Nanobody substitutions against a TonB C-terminal domain

The surface this nanobody covers is a patch of strands and neighbouring loops on a TonB C-terminal domain-containing protein from Burkholderiaceae. All structures and outcomes here are computed, not measured.

Target sequence: MAKGSGKIRARYPTKIMRKLIASTAALTLTLTGCAQPRHPDTRIDCLIQAPAYPLLSREHGETGTAAVKATVDADGRLISVTIAHSSGHTKLDEAALAAMRGSTCKPLYKGGERVPFTFTQPYRFALGEQSPLHPQ

Starting nanobody: QVQLQESGGGLVQAGGSLRLSCVASGRTISDDFMVWFRQAPGKERKFVAAIFKGYTWYAESVKGRFTISRDNAKNTVHLQMNSLKPEDTAVYYCHSDDIYSDPEYWGKGTQVTVSS

Predicted structure:
């Protein structure tokens, strides 16, 4: 079974397949010509961590939106996290800052280069759905 | 709200130098993310350099030739441009926010023209 007489020449299909693969790879490379492929432009793409609602803030009914400004280096690392607009409550603002510090971002590409950037993320703290429905 | 005024552009021969200034008013920019972009006629705006606190970043095409710096006493950001090339010819814009902010917040820029 293994070799049927002349199966040694069955290596032809392998060489043909290798030629096809090489041709496909060559076509891909020729699409870039003499110029190196440029990384396509991207959009800001961050995995934003949800904040932990502080226990005392929940118990005291504190709500609001904290707007957090993040600065990201060319490698996608967060290098600064600040409050752009306070929620009105220090504990909520601190929770928002901690959440942003735990977030991660991909590098941003513009014109084929990785560039630094800033953005502002709102963190909304609301109590409506769970608090009113709890038995009491 | 910040208002930004670019200056220091001009006509220079290849290999020469220019120093651009971006003076801010309306608020202090001492720790702000500040960026220089440039735009040649008919081209899209391209990143040149940025500064944030003690961090600096440069486009590959200007590394080693351009230096961004900040003068907090004058609320000013500078771009020192050395070894200028004709391909550096563009209008240079300063901005105090992300690289792709709404064009409504961009100033008029300062023209840099490098002759061969």
């Amino acid at each position: 079974m293994a070799k049927g007489s002349g199966k040694i020449r069955a290596r032809y299909p392998t060489k043909i397949m290798r030629k096809l693969i090489a041709s496909t790879a060559a076509l891909t490379l020729t699409l870039t010509g003499c110029a190196q492929p440029r990384h396509p432009d991207t959009r800001i793409d961050c995995l934003i961590q949800a904040p932990a609602y502080p226990l005392l803030s929940r118990e005291h009914g504190e709500t609001g939106t904290a707007a957090v400004k993040a600065t990201v280096d060319a490698d996608g690392r967060l290098i600064s996290v600040t409050i752009a607009h306070s929620s009105g409550h220090t504990k909520l603002d601190e929770a928002a800052l901690a959440a942003m510090r735990g977030s991660t971002c991909k590098p941003l590409y513009k014109g084929g280069e990785r560039v630094p950037f800033t953005f502002t993320q709102p963190y909304r703290f609301a109590l409506g759905e769970q608090s009113p429905l709890h038995p009491q | 709200q910040v208002q930004l005024q670019e200056s220091g552009g001009g006509l220079v021969q290849a290999g020469g130098s220019l120093r651009l200034s971006c003076v801010a008013s309306g608020r202090t920019i001492s720790d702000d993310f500040m960026v220089w972009f440039r735009q040649a006629p008919g081209k899209e705006r391209k990143f040149v350099a940025a500064i944030f606190k003690g961090y600096t970043w440069y486009a590959e095409s200007v590394k080693g030739r351009f230096t961004i710096s900040r003068d907090n006493a004058k609320n000013t950001v500078h771009l020192q441009m050395n070894s200028l090339k004709p391909e550096d010819t563009a209008v240079y814009y300063c901005h105090s926010d992300d690289i792709y902010s709404d064009p409504e917040y961009w100033g008029k820029g300062t023209q840099v023209t490098v002759s061969s």

Numbering runs sequentially along each chain rather than by an antibody scheme. Substitutions are always in the binder, and each variant is compared with the current lead, initially the starting nanobody.

1. Q: Trp57 in CDR2 rests on target Asp73, Ile79 and Pro116, while Tyr100 in CDR3 has no steady contact. Which binds more strongly, W57Y+Y100S or the lead? A: The lead is predicted to, by far. The variant has no reliable placement. Losing tryptophan's broad ring may matter, but either substitution could be responsible.

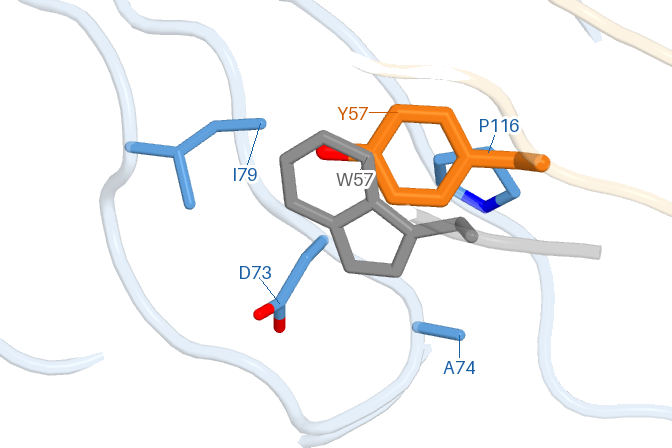
W57Y beside Asp73, Ile79 and Pro116, with the old side chain gray, the new one orange and target residues blue. Only one of the repeated predictions is pictured each time, with dashes for its possible hydrogen bonds; some don't hold up in repeat predictions, and the text doesn't count them.

2. Q: Lys53 in CDR2 grazes target Ser80. What does K53R do to the complex? A: It strengthens it in the prediction and becomes the lead. Arginine also only grazes Ser80, but binder Ile99 now lies against target Lys69, so the benefit may be indirect.

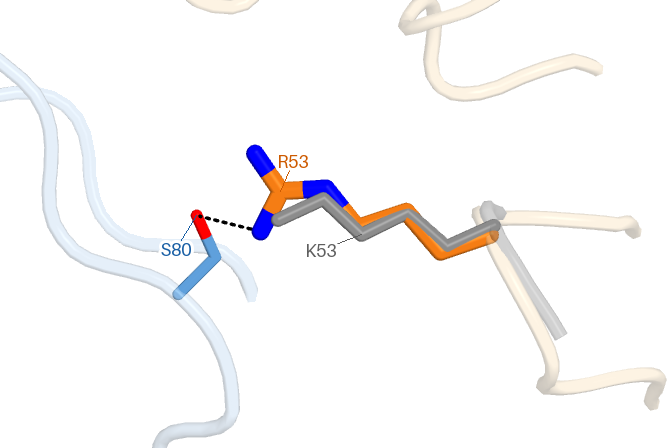
K53R near target Ser80, with the old binder laid onto the new pose.

3. Q: Phe33 in CDR1 covers target Thr71, Pro116, Phe117 and Thr118, and Glu104 in CDR3 brushes target Lys15 and Ile16. Would binding suffer with F33L+E104D? A: No, it is expected to hold steady, and the lead stays. Leu33 keeps all but Thr71, and Asp104 makes no lasting contact. The binder shifts, losing polar links from CDR3 to target Lys69 and Thr82.

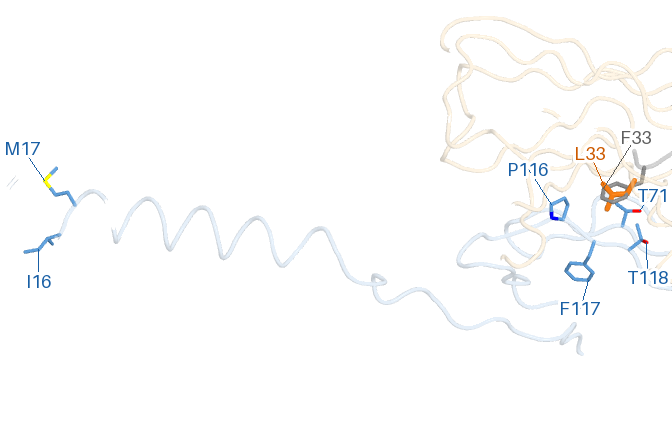
F33L beside target Thr71, Pro116, Phe117 and Thr118.

4. Q: Where does F33L alone, replacing that same ring, stand? A: Level with the lead in predicted binding. Leucine retains target Pro116 and Phe117. The binder shifts, and its Asp32 takes over Asp97's salt bridge to target Lys69, perhaps compensating for lost hydrogen bonds.

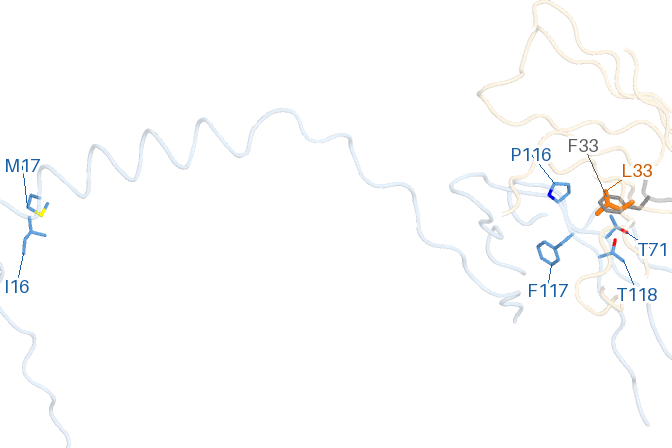
F33L on its own, near target Pro116, Phe117 and Thr118.

5. Q: Tyr100 in the current lead leans on target Thr82. Would Y100V compromise the hold? A: Yes, the predicted loss is large. Valine only skims target Thr82, Ile83 and Ala84, and binder Ile99 stops packing against Lys69 and Thr82. The large ring probably helps seat this part of CDR3.

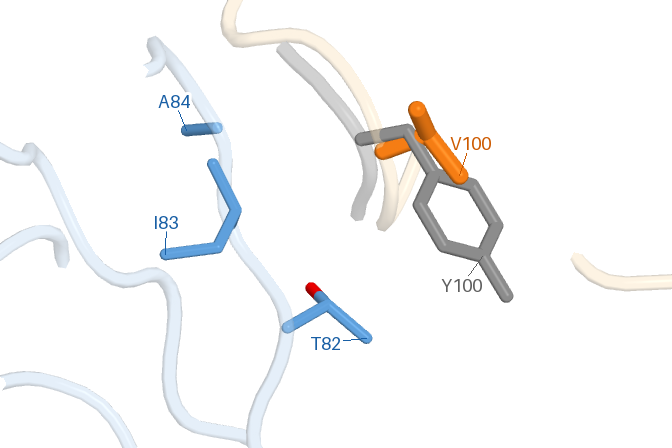
Y100V beside target Thr82, Ile83 and Ala84.

6. Q: Asp102 in CDR3 lightly touches target Lys69 and Thr120, and Glu104 brushes Lys15 and Ile16. How does D102L+E104D rank? A: It appears stronger in the model and becomes the lead. Leu102 packs against target His85 and makes a backbone hydrogen bond to Lys69, while Asp104 has no steady partner. Added nonpolar contact is a plausible cause, though neither substitution is tested alone.

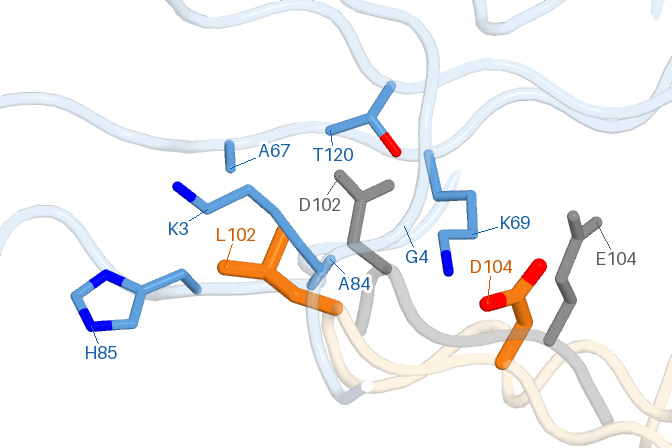
D102L+E104D with target Ala67, Lys69, Ala84, His85 and Thr120.

7. Q: Leu102 contacts target His85 and Lys69. What does L102M do? A: Nothing notable to predicted strength, so leucine stays. Methionine settles against target Ala67 and Thr120 instead, suggesting that this edge offers a nonpolar side chain alternative resting places.

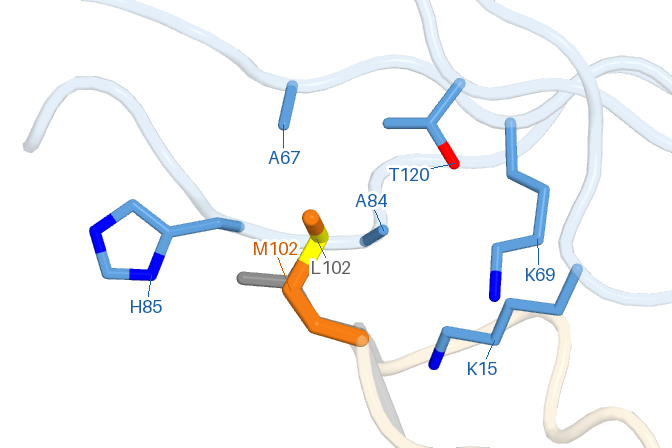
L102M among target Ala67, Lys69, His85 and Thr120.

8. Q: In CDR2, Phe52 lies on target Thr71, Ile79 and Ser80, and Tyr55 on Ile79. Would binding suffer with F52M+Y55F? A: Yes, severely, by prediction. The binder moves, and neither new residue keeps a steady contact. Flexible methionine may replace a flat ring poorly, but the lost tyrosine hydroxyl cannot be excluded.

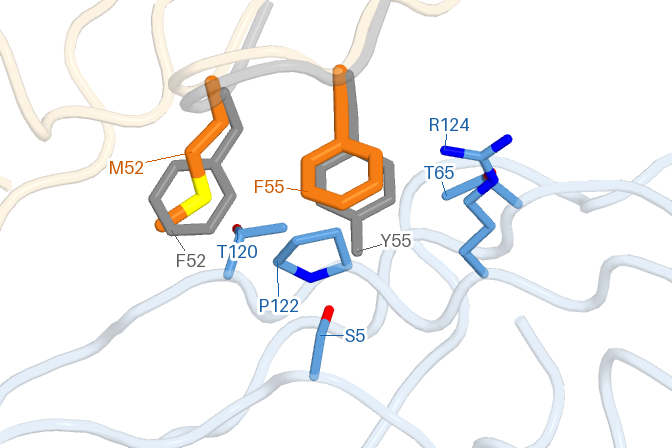
F52M+Y55F near target Thr65, Thr120, Pro122 and Arg124, with the old binder laid onto the new pose.

9. Q: Tyr58 in CDR2 just reaches target Glu113. Where does Y58R stand? A: Level with the lead in computed binding, and it is not kept. Arginine forms no stable pair with the glutamate, so the position seems peripheral.

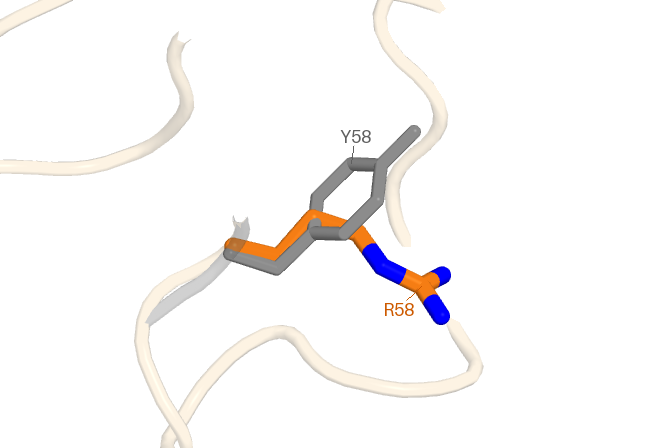
Y58R, with no target residue close enough to draw.

10. Q: Arg53 grazes target Ser80, and the backbone of Ser101 in CDR3 bonds to target Lys69. Would R53N+S101N compromise the hold? A: Yes, the modelled hold is far weaker. The pose changes and Asn53 has no steady contact, yet Asn101 keeps the backbone bond. These contacts do not explain so large a loss.

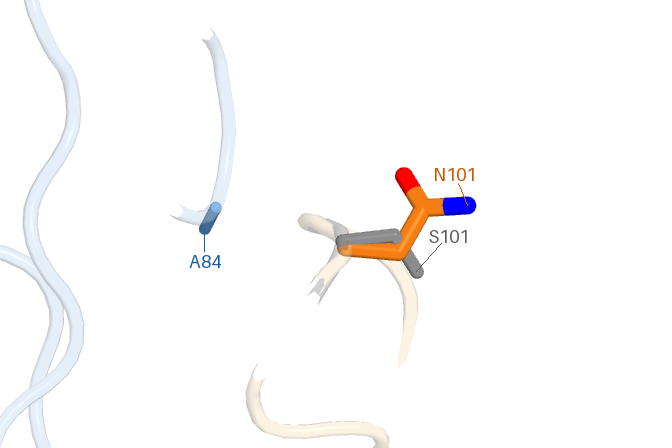
S101N near target Ala84.

11. Q: Asp97 in CDR3 forms a salt bridge with target Lys69 and a hydrogen bond with Thr118, while Tyr100 leans on Thr82. Which binds more strongly, D97L+Y100F or the lead? A: The lead, by a wide predicted margin. The variant finds no dependable pose. Leucine cannot supply either polar interaction, a likely cost, although Tyr100 loses its hydroxyl too.

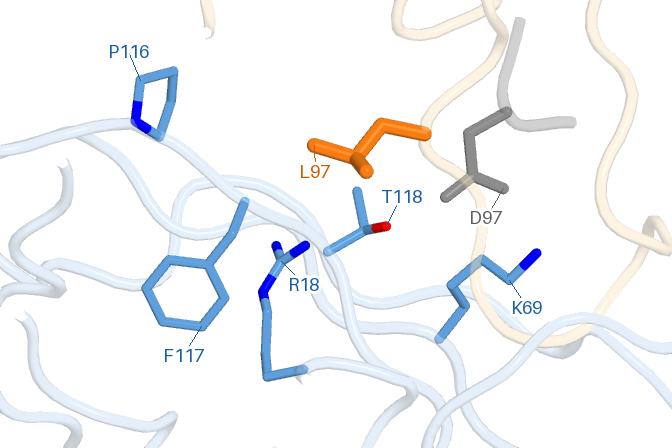
D97L near target Lys69 and Thr118, with the variant laid onto the earlier pose.

12. Q: Phe33 covers target Thr71 and Pro116 through Thr118, and Tyr55 rests on Ile79. What does F33L+Y55R do? A: It weakens the modelled complex. Arg55 still packs against Ile79, but Leu33 loses Thr71 and Thr118. The binder shifts and its Asp97 and Asp98 release target Lys69. F33L alone was tolerated in an earlier lead, so the combination or the changed background may matter.

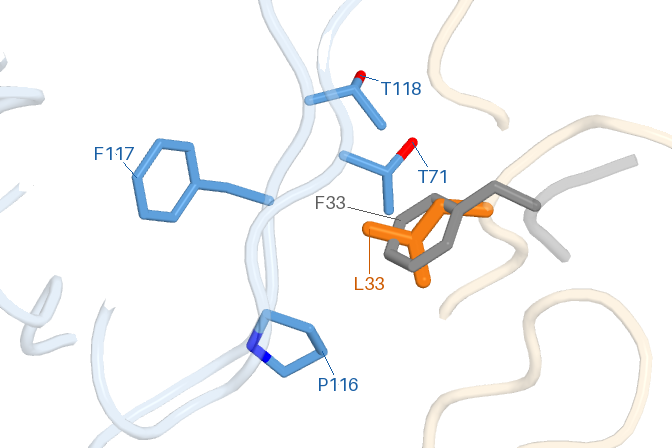
F33L with target Thr71, Pro116, Phe117 and Thr118.

13. Q: Tyr55 rests on target Ile79, and Leu102 contacts His85 and Lys69. Would binding suffer with Y55L+L102I? A: Yes, a steep drop is predicted. In a shifted pose, Leu55 hardly reaches Ile79 and Ile102 has no steady contact. Isoleucine's branching near the backbone may disturb CDR3, but its effect is not isolated.

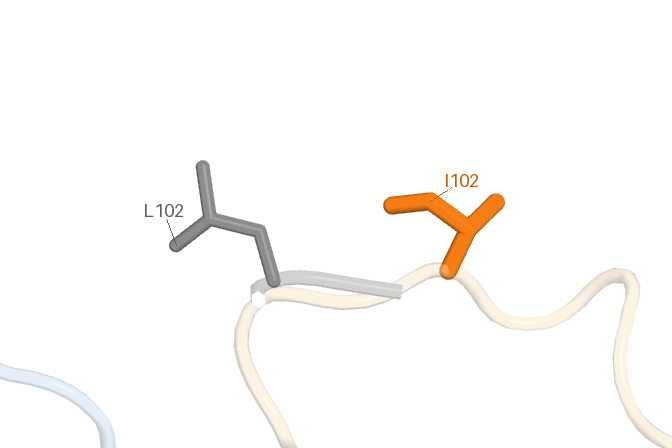
L102I, with the old binder laid onto the new pose and no target residue close enough to draw.

14. Q: Phe52 lies on target Thr71, Ile79 and Ser80, and Leu102 on His85. Where does F52Y+L102E stand? A: Behind the lead in predicted binding. Tyr52 preserves the packing and adds a hydrogen bond to Ser80, whereas Glu102 only skims its surroundings. That points tentatively to the charge at 102.

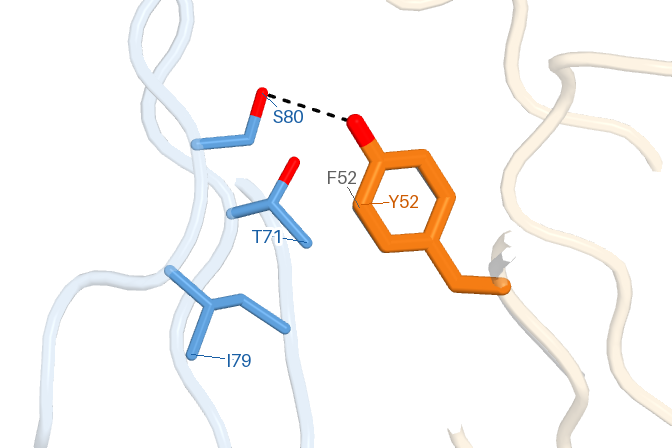
F52Y beside target Thr71, Ile79 and Ser80.

15. Q: Ala50 in CDR2 brushes target Pro116, while Ile99 in CDR3 packs against Lys69 and Thr82 and bonds to Thr82 through its backbone. Would A50W+I99H compromise the hold? A: Very likely; predicted binding falls sharply, with no trustworthy pose. Tryptophan may crowd the interface, or the more polar histidine may fit poorly in isoleucine's place.

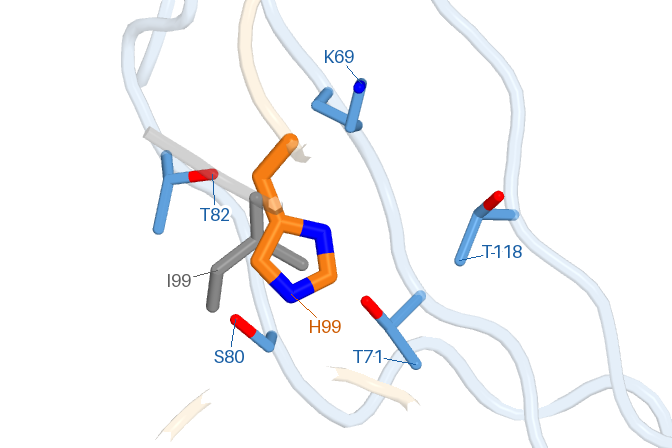
I99H near target Lys69, Thr71 and Thr82, with the variant laid onto the earlier pose.

16. Q: Met34 in CDR1 has no steady target contact, and Pro103 in CDR3 grazes target Lys69. How does M34T+P103D rank? A: It is predicted to bind more strongly and becomes the lead. Thr34 makes no steady contact, Asp103 still only grazes Lys69, and binder Asp97 stops packing on Thr118. Contacts leave the gain unexplained; loop shape or attraction to the lysine might contribute.

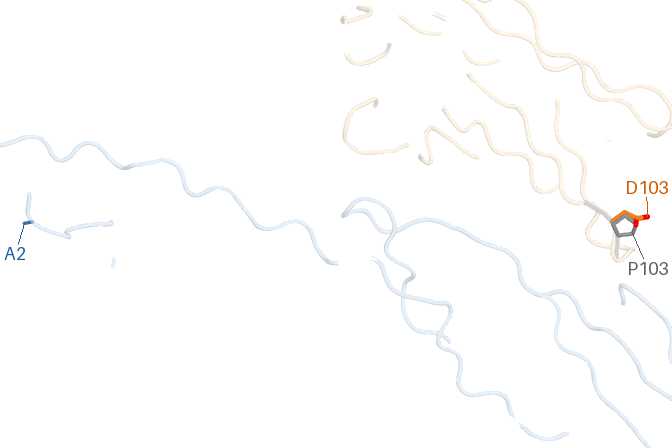
P103D near target Ala2.

17. Q: Tyr55 rests on target Ile79, and Asp103 grazes Lys69. What does Y55N+D103S do? A: Nothing notable to computed binding, so the lead stays. Both new residues touch the same partners only lightly. Neither the ring at 55 nor the charge at 103 seems essential here.

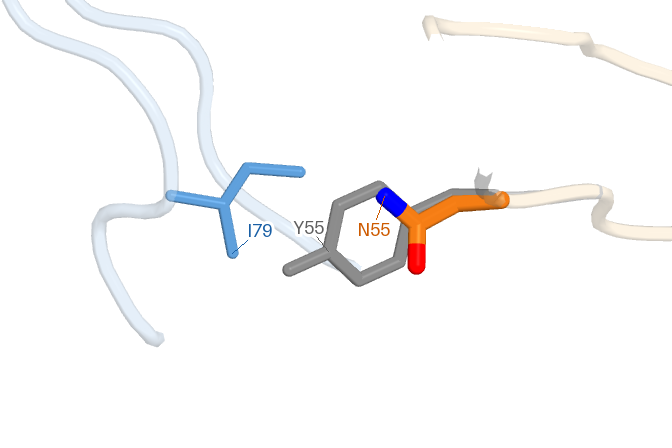
Y55N beside target Ile79, with the old binder laid onto the new pose.

18. Q: Arg53 grazes target Ser80, and Tyr55 rests on Ile79. Would binding suffer with R53K+Y55R? A: No, it is expected to hold steady, and the lead is unchanged. Lys53 has no lasting contact, while Arg55 packs against Ile79, probably through its long aliphatic stem.

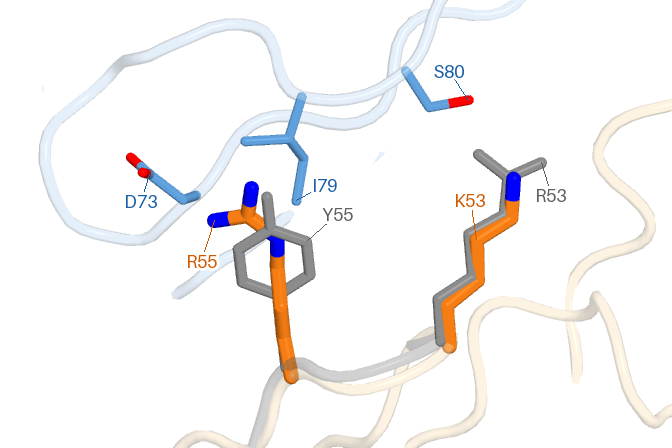
R53K+Y55R with target Asp73, Ile79 and Ser80.

The best design is the lead from variant 16, carrying M34T+K53R+D102L+P103D+E104D, and its predicted binding is far stronger than the starting nanobody's.

Final nanobody: QVQLQESGGGLVQAGGSLRLSCVASGRTISDDFTVWFRQAPGKERKFVAAIFRGYTWYAESVKGRFTISRDNAKNTVHLQMNSLKPEDTAVYYCHSDDIYSLDDYWGKGTQVTVSS

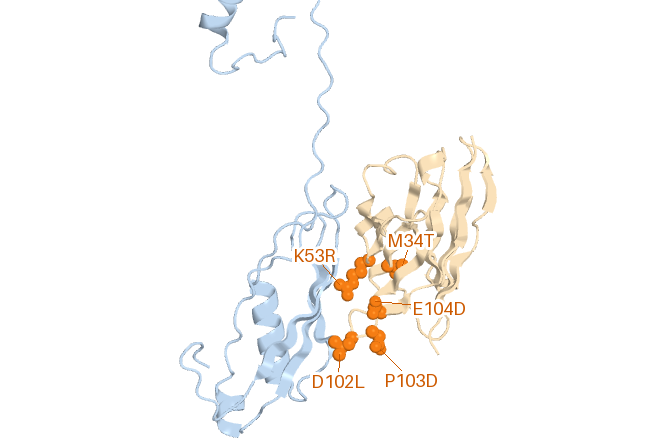
The final complex, with the target pale blue, the binder pale orange and side chains that differ from the start as orange spheres.

The predictions favor aromatic cover for the target's Thr71, Ile79, Val115 and Pro116, supplied by binder Phe33, Phe52, Trp57 and framework Phe47. Position 55 is more flexible, accepting asparagine or arginine in some combinations, and leucine at 33 can be tolerated.

They also favor a CDR3 gathered around target Lys69 and Thr82. Asp97 provides a negative charge for the lysine and a hydrogen bond to Thr118, the backbones of Asp98 and Ser101 bond to Lys69, and Ile99 and Tyr100 provide bulk against Thr82. Position 102 suits leucine or methionine, with leucine resting on target Ala84 in the final model.

The clearest thing to avoid is shrinking Tyr100 to valine. Removing the ring at 52, reducing Trp57, replacing Asp97 or Ile99, enlarging Ala50, placing asparagine at 53 or 101, and putting glutamate or isoleucine at 102 all accompany predicted losses, though only in paired substitutions.